User: An isoleucine in a helix of my target, a bacterial DUF2442 domain-containing protein, sits against the heavy-chain loops of an antibody Fv. What makes a better binder at this site?

Target: MIPRIKSVKPLEKYMLHVTFDDGRDCLYDVGEDIENIKGYEDLKIIHGLFEQVQLDESRTCVFWNDFIDLPSDAIYEYGKGKAESYE

Starting Fv: VH: QVQLVESGGGVVQPGRSLRLSCAASGFTFSSYGMHWVRQTTGKGLEWVAIIAYDGDAKYYADSVKGRLTISRDNSKNTLYLQMNSLRVEDTALYYCARYPDPLRPGNLGLDIWGQGTMVTVSS VL: DIQMTQSPSTLSASVGDRVTITCRASQSVRKRLAWYQQKPGKAPNLLIYKASNLESGVPSRFSGSGSGTEFTLTISSLQPDDFATYYCQQSYPPYTFGQGTRVEIK

Structure prediction before any mutation:
Amino acid sequence: MIPRIKSVKPLEKYMLHVTFDDGRDCLYDVGEDIENIKGYEDLKIIHGLFEQVQLDESRTCVFWNDFIDLPSDAIYEYGKGKAESYE
Amino acid sequence: QVQLVESGGGVVQPGRSLRLSCAASGFTFSSYGMHWVRQTTGKGLEWVAIIAYDGDAKYYADSVKGRLTISRDNSKNTLYLQMNSLRVEDTALYYCARYPDPLRPGNLGLDIWGQGTMVTVSS
Amino acid sequence: DIQMTQSPSTLSASVGDRVTITCRASQSVRKRLAWYQQKPGKAPNLLIYKASNLESGVPSRFSGSGSGTEFTLTISSLQPDDFATYYCQQSYPPYTFGQGTRVEIK
Repeated sequence: MIPRIKSVKPLEKYMLHVTFDDGRDCLYDVGEDIENIKGYEDLKIIHGLFEQVQLDESRTCVFWNDFIDLPSDAIYEYGKGKAESYE
Repeated sequence: QVQLVESGGGVVQPGRSLRLSCAASGFTFSSYGMHWVRQTTGKGLEWVAIIAYDGDAKYYADSVKGRLTISRDNSKNTLYLQMNSLRVEDTALYYCARYPDPLRPGNLGLDIWGQGTMVTVSS
Repeated sequence: DIQMTQSPSTLSASVGDRVTITCRASQSVRKRLAWYQQKPGKAPNLLIYKASNLESGVPSRFSGSGSGTEFTLTISSLQPDDFATYYCQQSYPPYTFGQGTRVEIK
């Protein structure tokens, strides 16, 4: 089952606040993707790009441009609760 | 007029250092990532390094890691390449080049280049 | 590392000819590919970004196509001003250039 994203909000330090239709609310660390996926360094290099994150029409991925996106199931599986991230 | 002008090249012996500068004018320098690219007759165009718009993220070609350092001073609209432990194979014409327009961040070409500064490393 | 191979290395053509230069990547670069023109003694100029998009001010006789591993630059009717060396570049790290194609007017 592919989880549907309700909202996405860019935060500091390349974090995303993501909520899902089923009520899950998580923080996702895009910084790890930047370190491990070629081309994602553009999120650091290009002024303002990270803040331009958008939700696709099907609400099954977030994207920044034609070349950089993240699927909702990865965010759902590897995202963390807000308390876990800031304790 | 949008312009990049490199300087600081010269003839040096192996093992010595040089610092290249790239002066930017005619655009908001602090909004753009920047590259150094070098050129030789033997290898053509070869990417050297890239730096983020704010100077924080930096990446290097394997052939120059640990010896060359990219930096920028956004208050002076200037890009730098510090070149240490120079080798004969670093001999090249060095260009600075502007990375994509932040308003069109999928347009990943190097749209503005300087005319280059020549570095010759020989004994 | 992504290798970029251009063909041909040198091309002779007459004014008015249709010229095609190819660029092959060793693995998919999607559409993260640019084409540059360089004349002797000058810096490279960006012609095409994102595989097929013409940079502002570039004549419409230039076009680009391709995706993944195979790309072409086409000059529909070669002009004297098009005598130059052409490079492709993929824009994933390490931002590899092709070895260049020198176009000679015959």

Advisor: The structures and binding effects described here are all computed, and would need experiments to confirm them. Numbering runs sequentially along each chain, rather than by an antibody scheme.

That isoleucine is target Ile45, which meets CDR-H2 and CDR-H3 of VH. Target Phe67, in a loop, lies against VH Leu108 and basic residues of VL. The target's acidic Glu41, Asp42 and Asp66 supply hydrogen bonds and salt bridges.

User: What does VH p.Ala52Tyr do?

Advisor: Ala52, in CDR-H2, rests against target Ile45. The mutant ranks far lower than the starting design. It has no reliable modelled pose, possibly because an aromatic ring cannot fit where a methyl group sits.

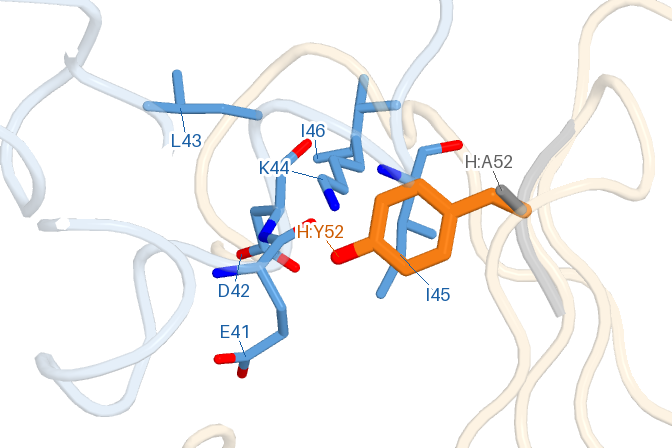
VH p.Ala52Tyr is overlaid on the earlier pose, with the old side chain gray, the new one orange and target Glu41 through Ile46 blue. The close-ups each come from a single predicted structure, whose polar contacts are dashed; some don't hold up in repeat predictions, and the text doesn't count them.

User: And VH p.Ile50Phe?

Advisor: Ile50, also in CDR-H2, touches target Ile45 too. Predicted binding is much weaker, and no dependable complex emerges. Both side chains are hydrophobic, so shape probably matters as well as greasiness.

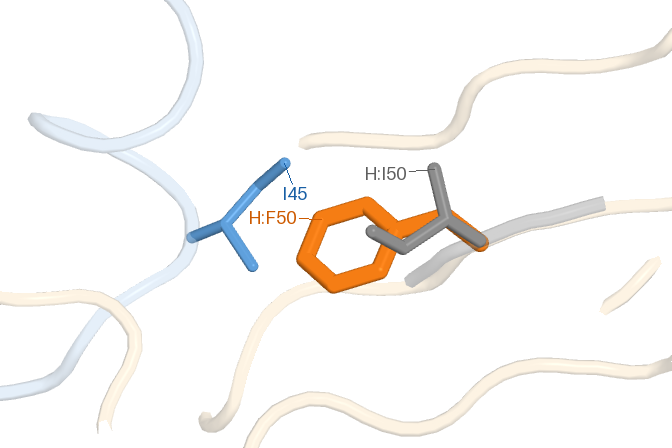
VH p.Ile50Phe is placed on the earlier pose beside target Ile45.

User: What about VH p.Tyr59Glu with VH p.Pro105Leu?

Advisor: Tyr59 in CDR-H2 contacts target Glu41 and Ile45, while Pro105 in CDR-H3 contacts target Ile46 and Leu49. The pair is expected to hurt badly, and the binder's placement becomes uncertain. Glutamate might repel Glu41, and losing proline might loosen the loop, but their effects cannot be separated.

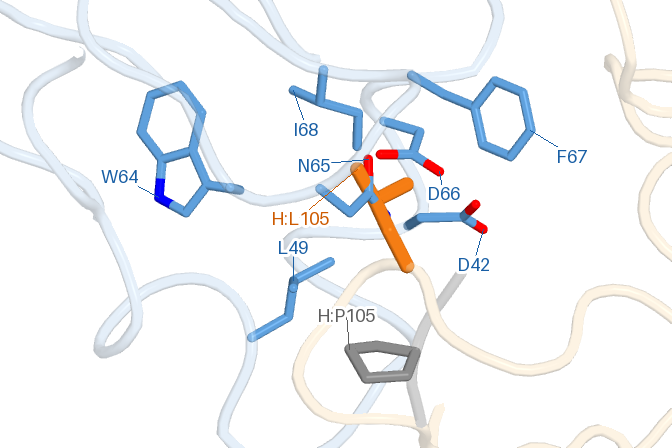
VH p.Pro105Leu is shown on the earlier pose with target Asp42, Leu49 and Trp64 through Ile68.

User: How does VH p.Tyr53Gln fare?

Advisor: Tyr53, in CDR-H2, leans on target His47 and makes a backbone-to-backbone hydrogen bond with target Ile45. The change is predicted to diminish binding sharply. No convincing pose remains. Glutamine has the same backbone atoms, so the ring may be what holds this segment in position.

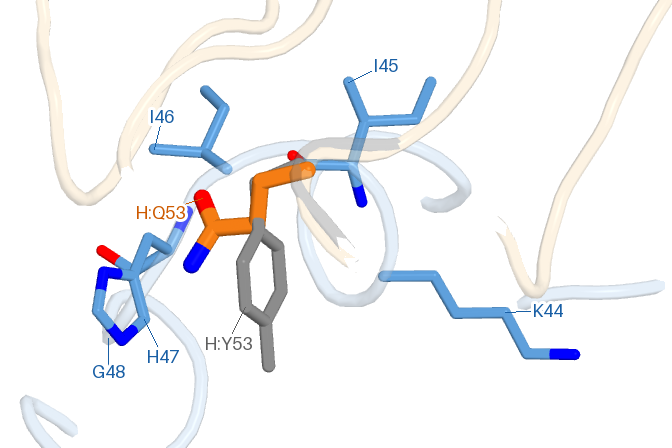
VH p.Tyr53Gln is overlaid on the earlier pose near target Lys44 through Gly48.

User: What happens with VH p.Gly106Ser?

Advisor: Gly106, in CDR-H3, only grazes target Asn65 and Phe67. This mutant ranks higher and becomes the best design so far, so Ser106 carries forward. Serine nestles against target Asp66 and hydrogen-bonds to its backbone, while VH Pro105 gains a backbone hydrogen bond to target Asn65. A small polar residue seems to fasten the two loops together.

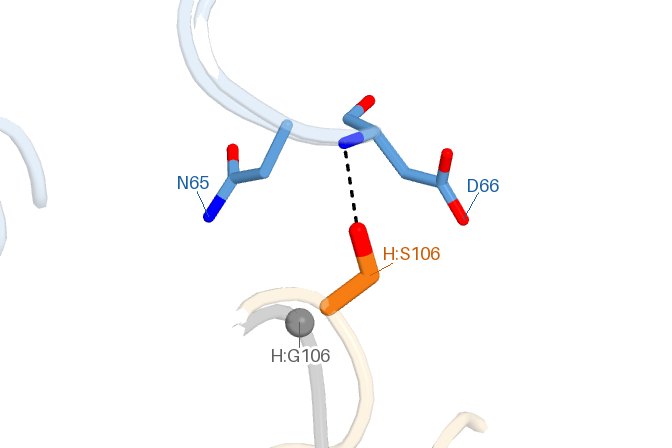
VH p.Gly106Ser appears with target Asn65 and Asp66.

User: On that design, what about VH p.Ile50Tyr plus VH p.Ala52Lys?

Advisor: Both original residues contact target Ile45. The combination is predicted to be very harmful, and it yields no trustworthy pose. Extra bulk and polarity probably suit this hydrophobic spot poorly, though neither change can be blamed individually.

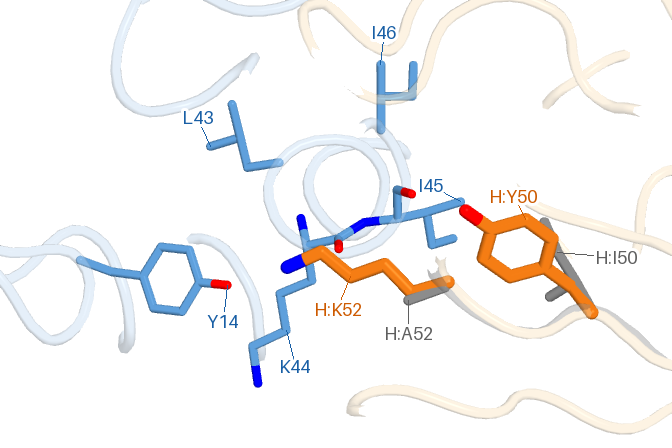
VH p.Ile50Tyr and p.Ala52Lys are set on the earlier pose with target Tyr14 and Leu43 through Ile46.

User: And VH p.Leu103Lys?

Advisor: Leu103 is in CDR-H3 but has no lasting contact with the target. The mutant ranks about level with the best design so far and is not kept. Lysine finds no steady partner either, which may be why its charge matters little.

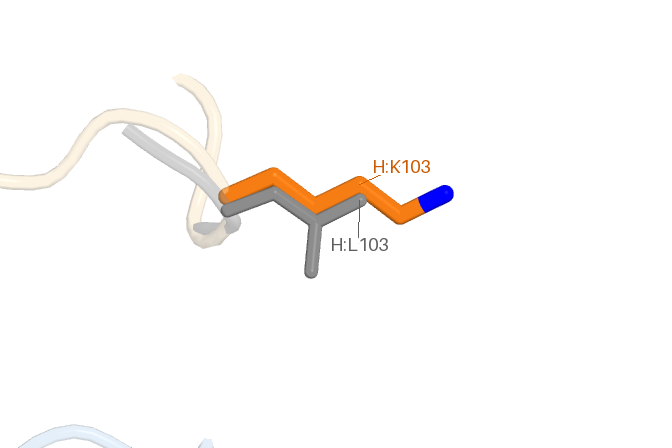
VH p.Leu103Lys is shown with no target residue near enough to draw.

User: What about its neighbor, with VH p.Arg104His?

Advisor: Arg104 likewise makes no consistent target contact. Predicted binding is essentially unchanged, and arginine stays. Histidine also remains unengaged, suggesting that this part of the loop contributes little directly.

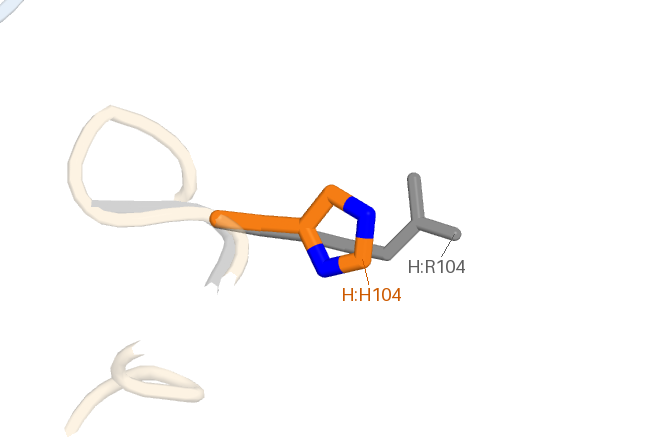
VH p.Arg104His appears without any target residue in drawing range.

User: Turning to the light chain, what does VL p.Arg30Ser do?

Advisor: Arg30, in CDR-L1, hydrogen-bonds to the backbone of target Asp66 and Phe67 and lies against Phe67. The change is predicted to be harmless, with no gain, and is not adopted. Serine merely brushes Phe67, so arginine's bonds seem to add little overall, perhaps because water serves those backbone groups equally well.

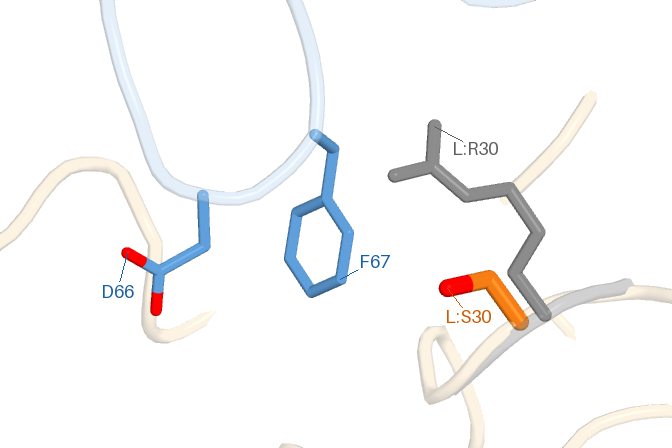
VL p.Arg30Ser is drawn beside target Asp66 and Phe67.

User: And VH p.Pro100Thr together with VL p.Pro93Ile?

Advisor: VH Pro100, in CDR-H3, has no steady target contact, and VL Pro93, in CDR-L3, touches target Glu41. Together the changes are predicted to boost binding, and both join Ser106 in the best design so far. Thr100 now reaches target Ile46, while Ile93 keeps the Glu41 contact. The added packing or relief from proline's backbone constraints could be responsible, but neither change is tested alone.

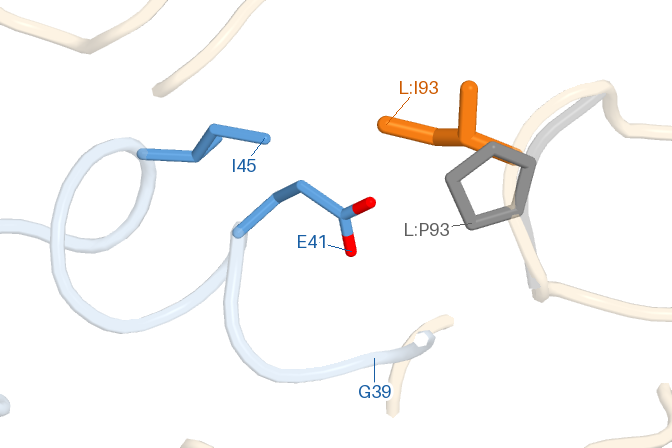
VL p.Pro93Ile is shown with target Gly39, Glu41 and Ile45.

User: How about VL p.Lys50Trp?

Advisor: Lys50, in CDR-L2, forms a salt bridge with target Asp66 and touches target Phe67. This mutant ranks far below the best design so far. Tryptophan contacts both residues but cannot pair with the charge, a likely cause. VH Pro105 also loses contact with target Ile46, and VL Arg30 loses its bond to the Asp66 backbone, hinting at a wider disturbance.

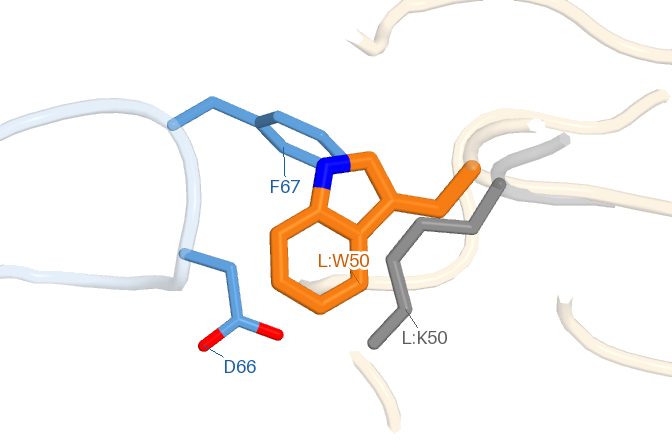
VL p.Lys50Trp appears alongside target Asp66 and Phe67.

User: What comes of VH p.Tyr59Phe with VL p.Arg30Leu?

Advisor: VH Tyr59 lies against target Glu41 and Ile45, and VL Arg30 engages target Asp66 and Phe67. The ranking hardly moves, and neither change is retained. Phenylalanine preserves tyrosine's contacts, while leucine touches Phe67 without the hydrogen bonds. The tyrosine hydroxyl thus looks dispensable.

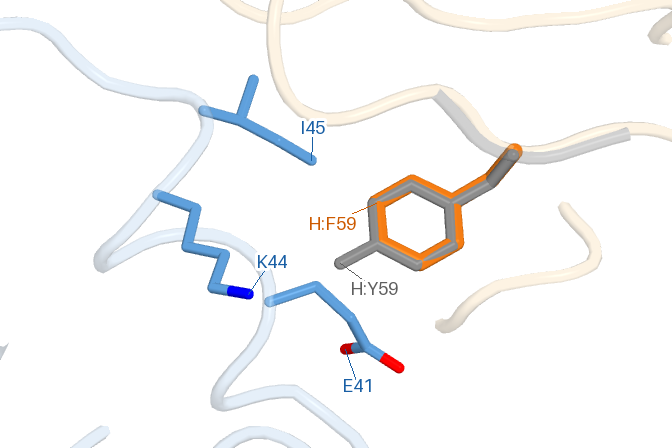
VH p.Tyr59Phe is drawn with target Glu41, Lys44 and Ile45.

User: And VH p.Gly33Leu?

Advisor: Gly33, in CDR-H1, just skims target Ile45. Leucine is expected to hurt greatly. The complex cannot be modelled with confidence; glycine may leave room that Ile45 or the neighboring binder loops need.

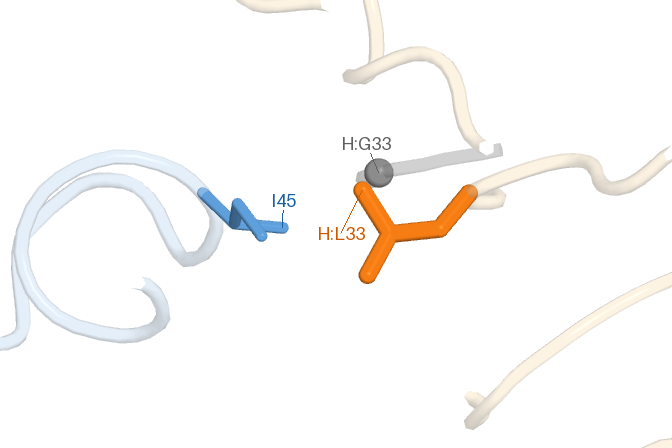
VH p.Gly33Leu is superimposed on the earlier pose by target Ile45.

User: What does VH p.Ile50Arg do?

Advisor: Ile50 still sits against target Ile45 in the best design so far. With arginine, predicted binding is far weaker. The binder adopts a different pose, where Arg50 forms salt bridges with target Asp73 and Glu77. A long, charged side chain probably cannot be accommodated beside Ile45, and the new bridges apparently do not compensate.

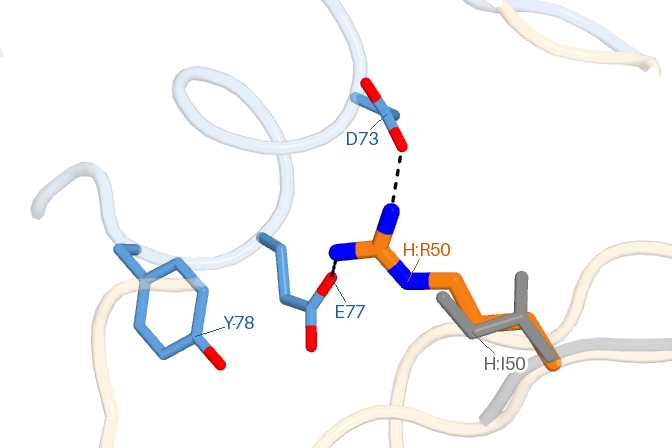
VH p.Ile50Arg is shown with target Asp73, Glu77 and Tyr78, with the old binder overlaid on the mutant's pose.

User: What about VH p.Ala52Leu and VH p.Ser106Arg together?

Advisor: Ala52 contacts target Ile45, and Ser106 bonds to the backbone of target Asp66. The mutant ranks much lower, with no well-defined pose. Each change puts a large side chain in place of a small one, so crowding at either position is plausible.

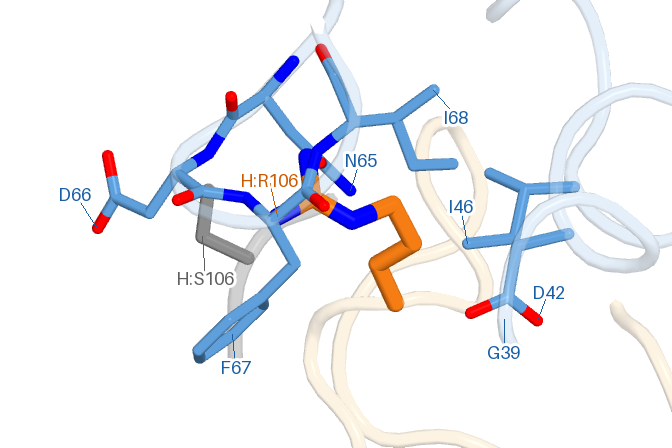
VH p.Ser106Arg is set on the earlier pose among target Gly39, Asp42, Ile46 and Asn65 through Ile68.

User: And VH p.Ser30Glu with VH p.Tyr53Met?

Advisor: Ser30, in CDR-H1, has no stable target contact, whereas Tyr53 touches target His47 and bonds to the backbone of target Ile45. The pair is predicted to diminish binding greatly. Glu30 stays unengaged, and Met53 keeps the His47 contact but loses the backbone bond. That fits the idea that the ring positions this segment, although the glutamate may contribute too.

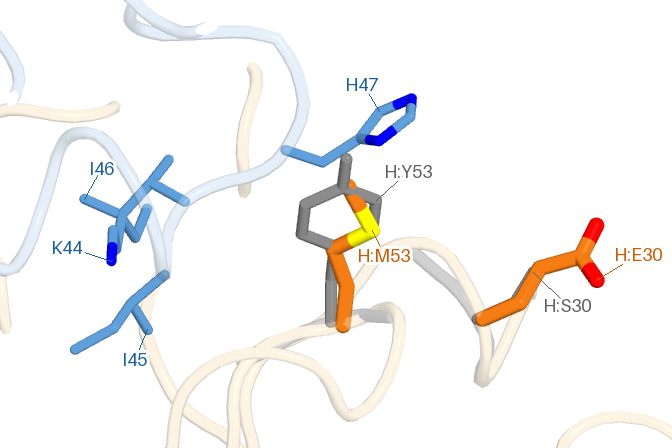
VH p.Tyr53Met and p.Ser30Glu appear with target Lys44 through His47.

User: How does VL p.Arg30Trp fare?

Advisor: Arg30 has its bonds to the backbone of target Asp66 and Phe67, plus its packing against Phe67. Predicted binding stays about the same, and arginine is retained. Tryptophan makes no persistent target contact, and VL Lys31 loses touch with Phe67. The contacts do not explain why this costs so little, but it matches the tolerance for serine and leucine.

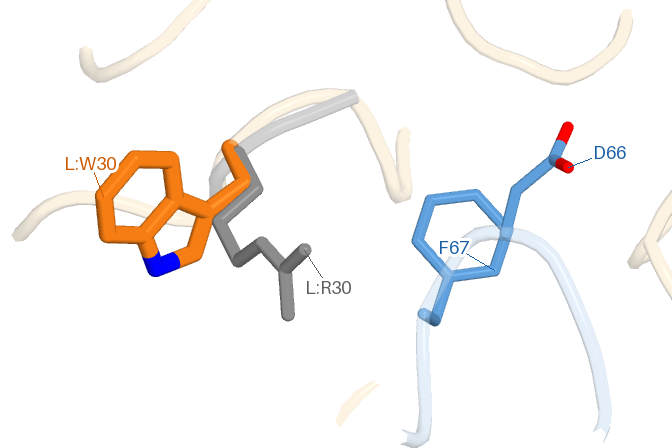
VL p.Arg30Trp is shown near target Asp66 and Phe67.

User: Which design is best overall?

Advisor: It is the one carrying VH p.Gly106Ser, VH p.Pro100Thr and VL p.Pro93Ile. It ranks far higher than the start, and its interface is predicted with confidence.

Final Fv: VH: QVQLVESGGGVVQPGRSLRLSCAASGFTFSSYGMHWVRQTTGKGLEWVAIIAYDGDAKYYADSVKGRLTISRDNSKNTLYLQMNSLRVEDTALYYCARYTDPLRPSNLGLDIWGQGTMVTVSS VL: DIQMTQSPSTLSASVGDRVTITCRASQSVRKRLAWYQQKPGKAPNLLIYKASNLESGVPSRFSGSGSGTEFTLTISSLQPDDFATYYCQQSYIPYTFGQGTRVEIK

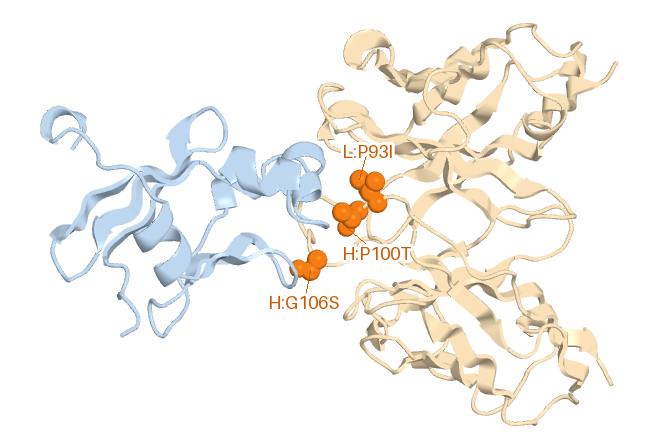
The whole final complex shows the target in pale blue, the binder in pale orange and the side chains that differ from the start as orange spheres.

User: So what does this target want from a binder?

Advisor: The predictions favor a close fit around target Ile45: glycine at VH 33, isoleucine at VH 50, alanine at VH 52, tyrosine at VH 53 and probably an aromatic ring at VH 59. Along the target's Asn65 to Phe67 loop, they favor a small hydrogen-bonding serine at VH 106 and a positive lysine at VL 50 to pair with Asp66. VH Thr100 and VL Ile93 are favored as a pair.

VH Tyr99 and VL Arg32 engage target Asp42 in the model, though neither is varied, and VH Pro105, against target Ile46 and Leu49, is never changed alone. VH 103, VH 104 and VL 30 tolerate the replacements tried, without benefit.

The predictions argue against adding bulk or charge around target Ile45, replacing the ring of VH Tyr53 with a flexible chain, or trading the salt bridge to target Asp66 for aromatic packing.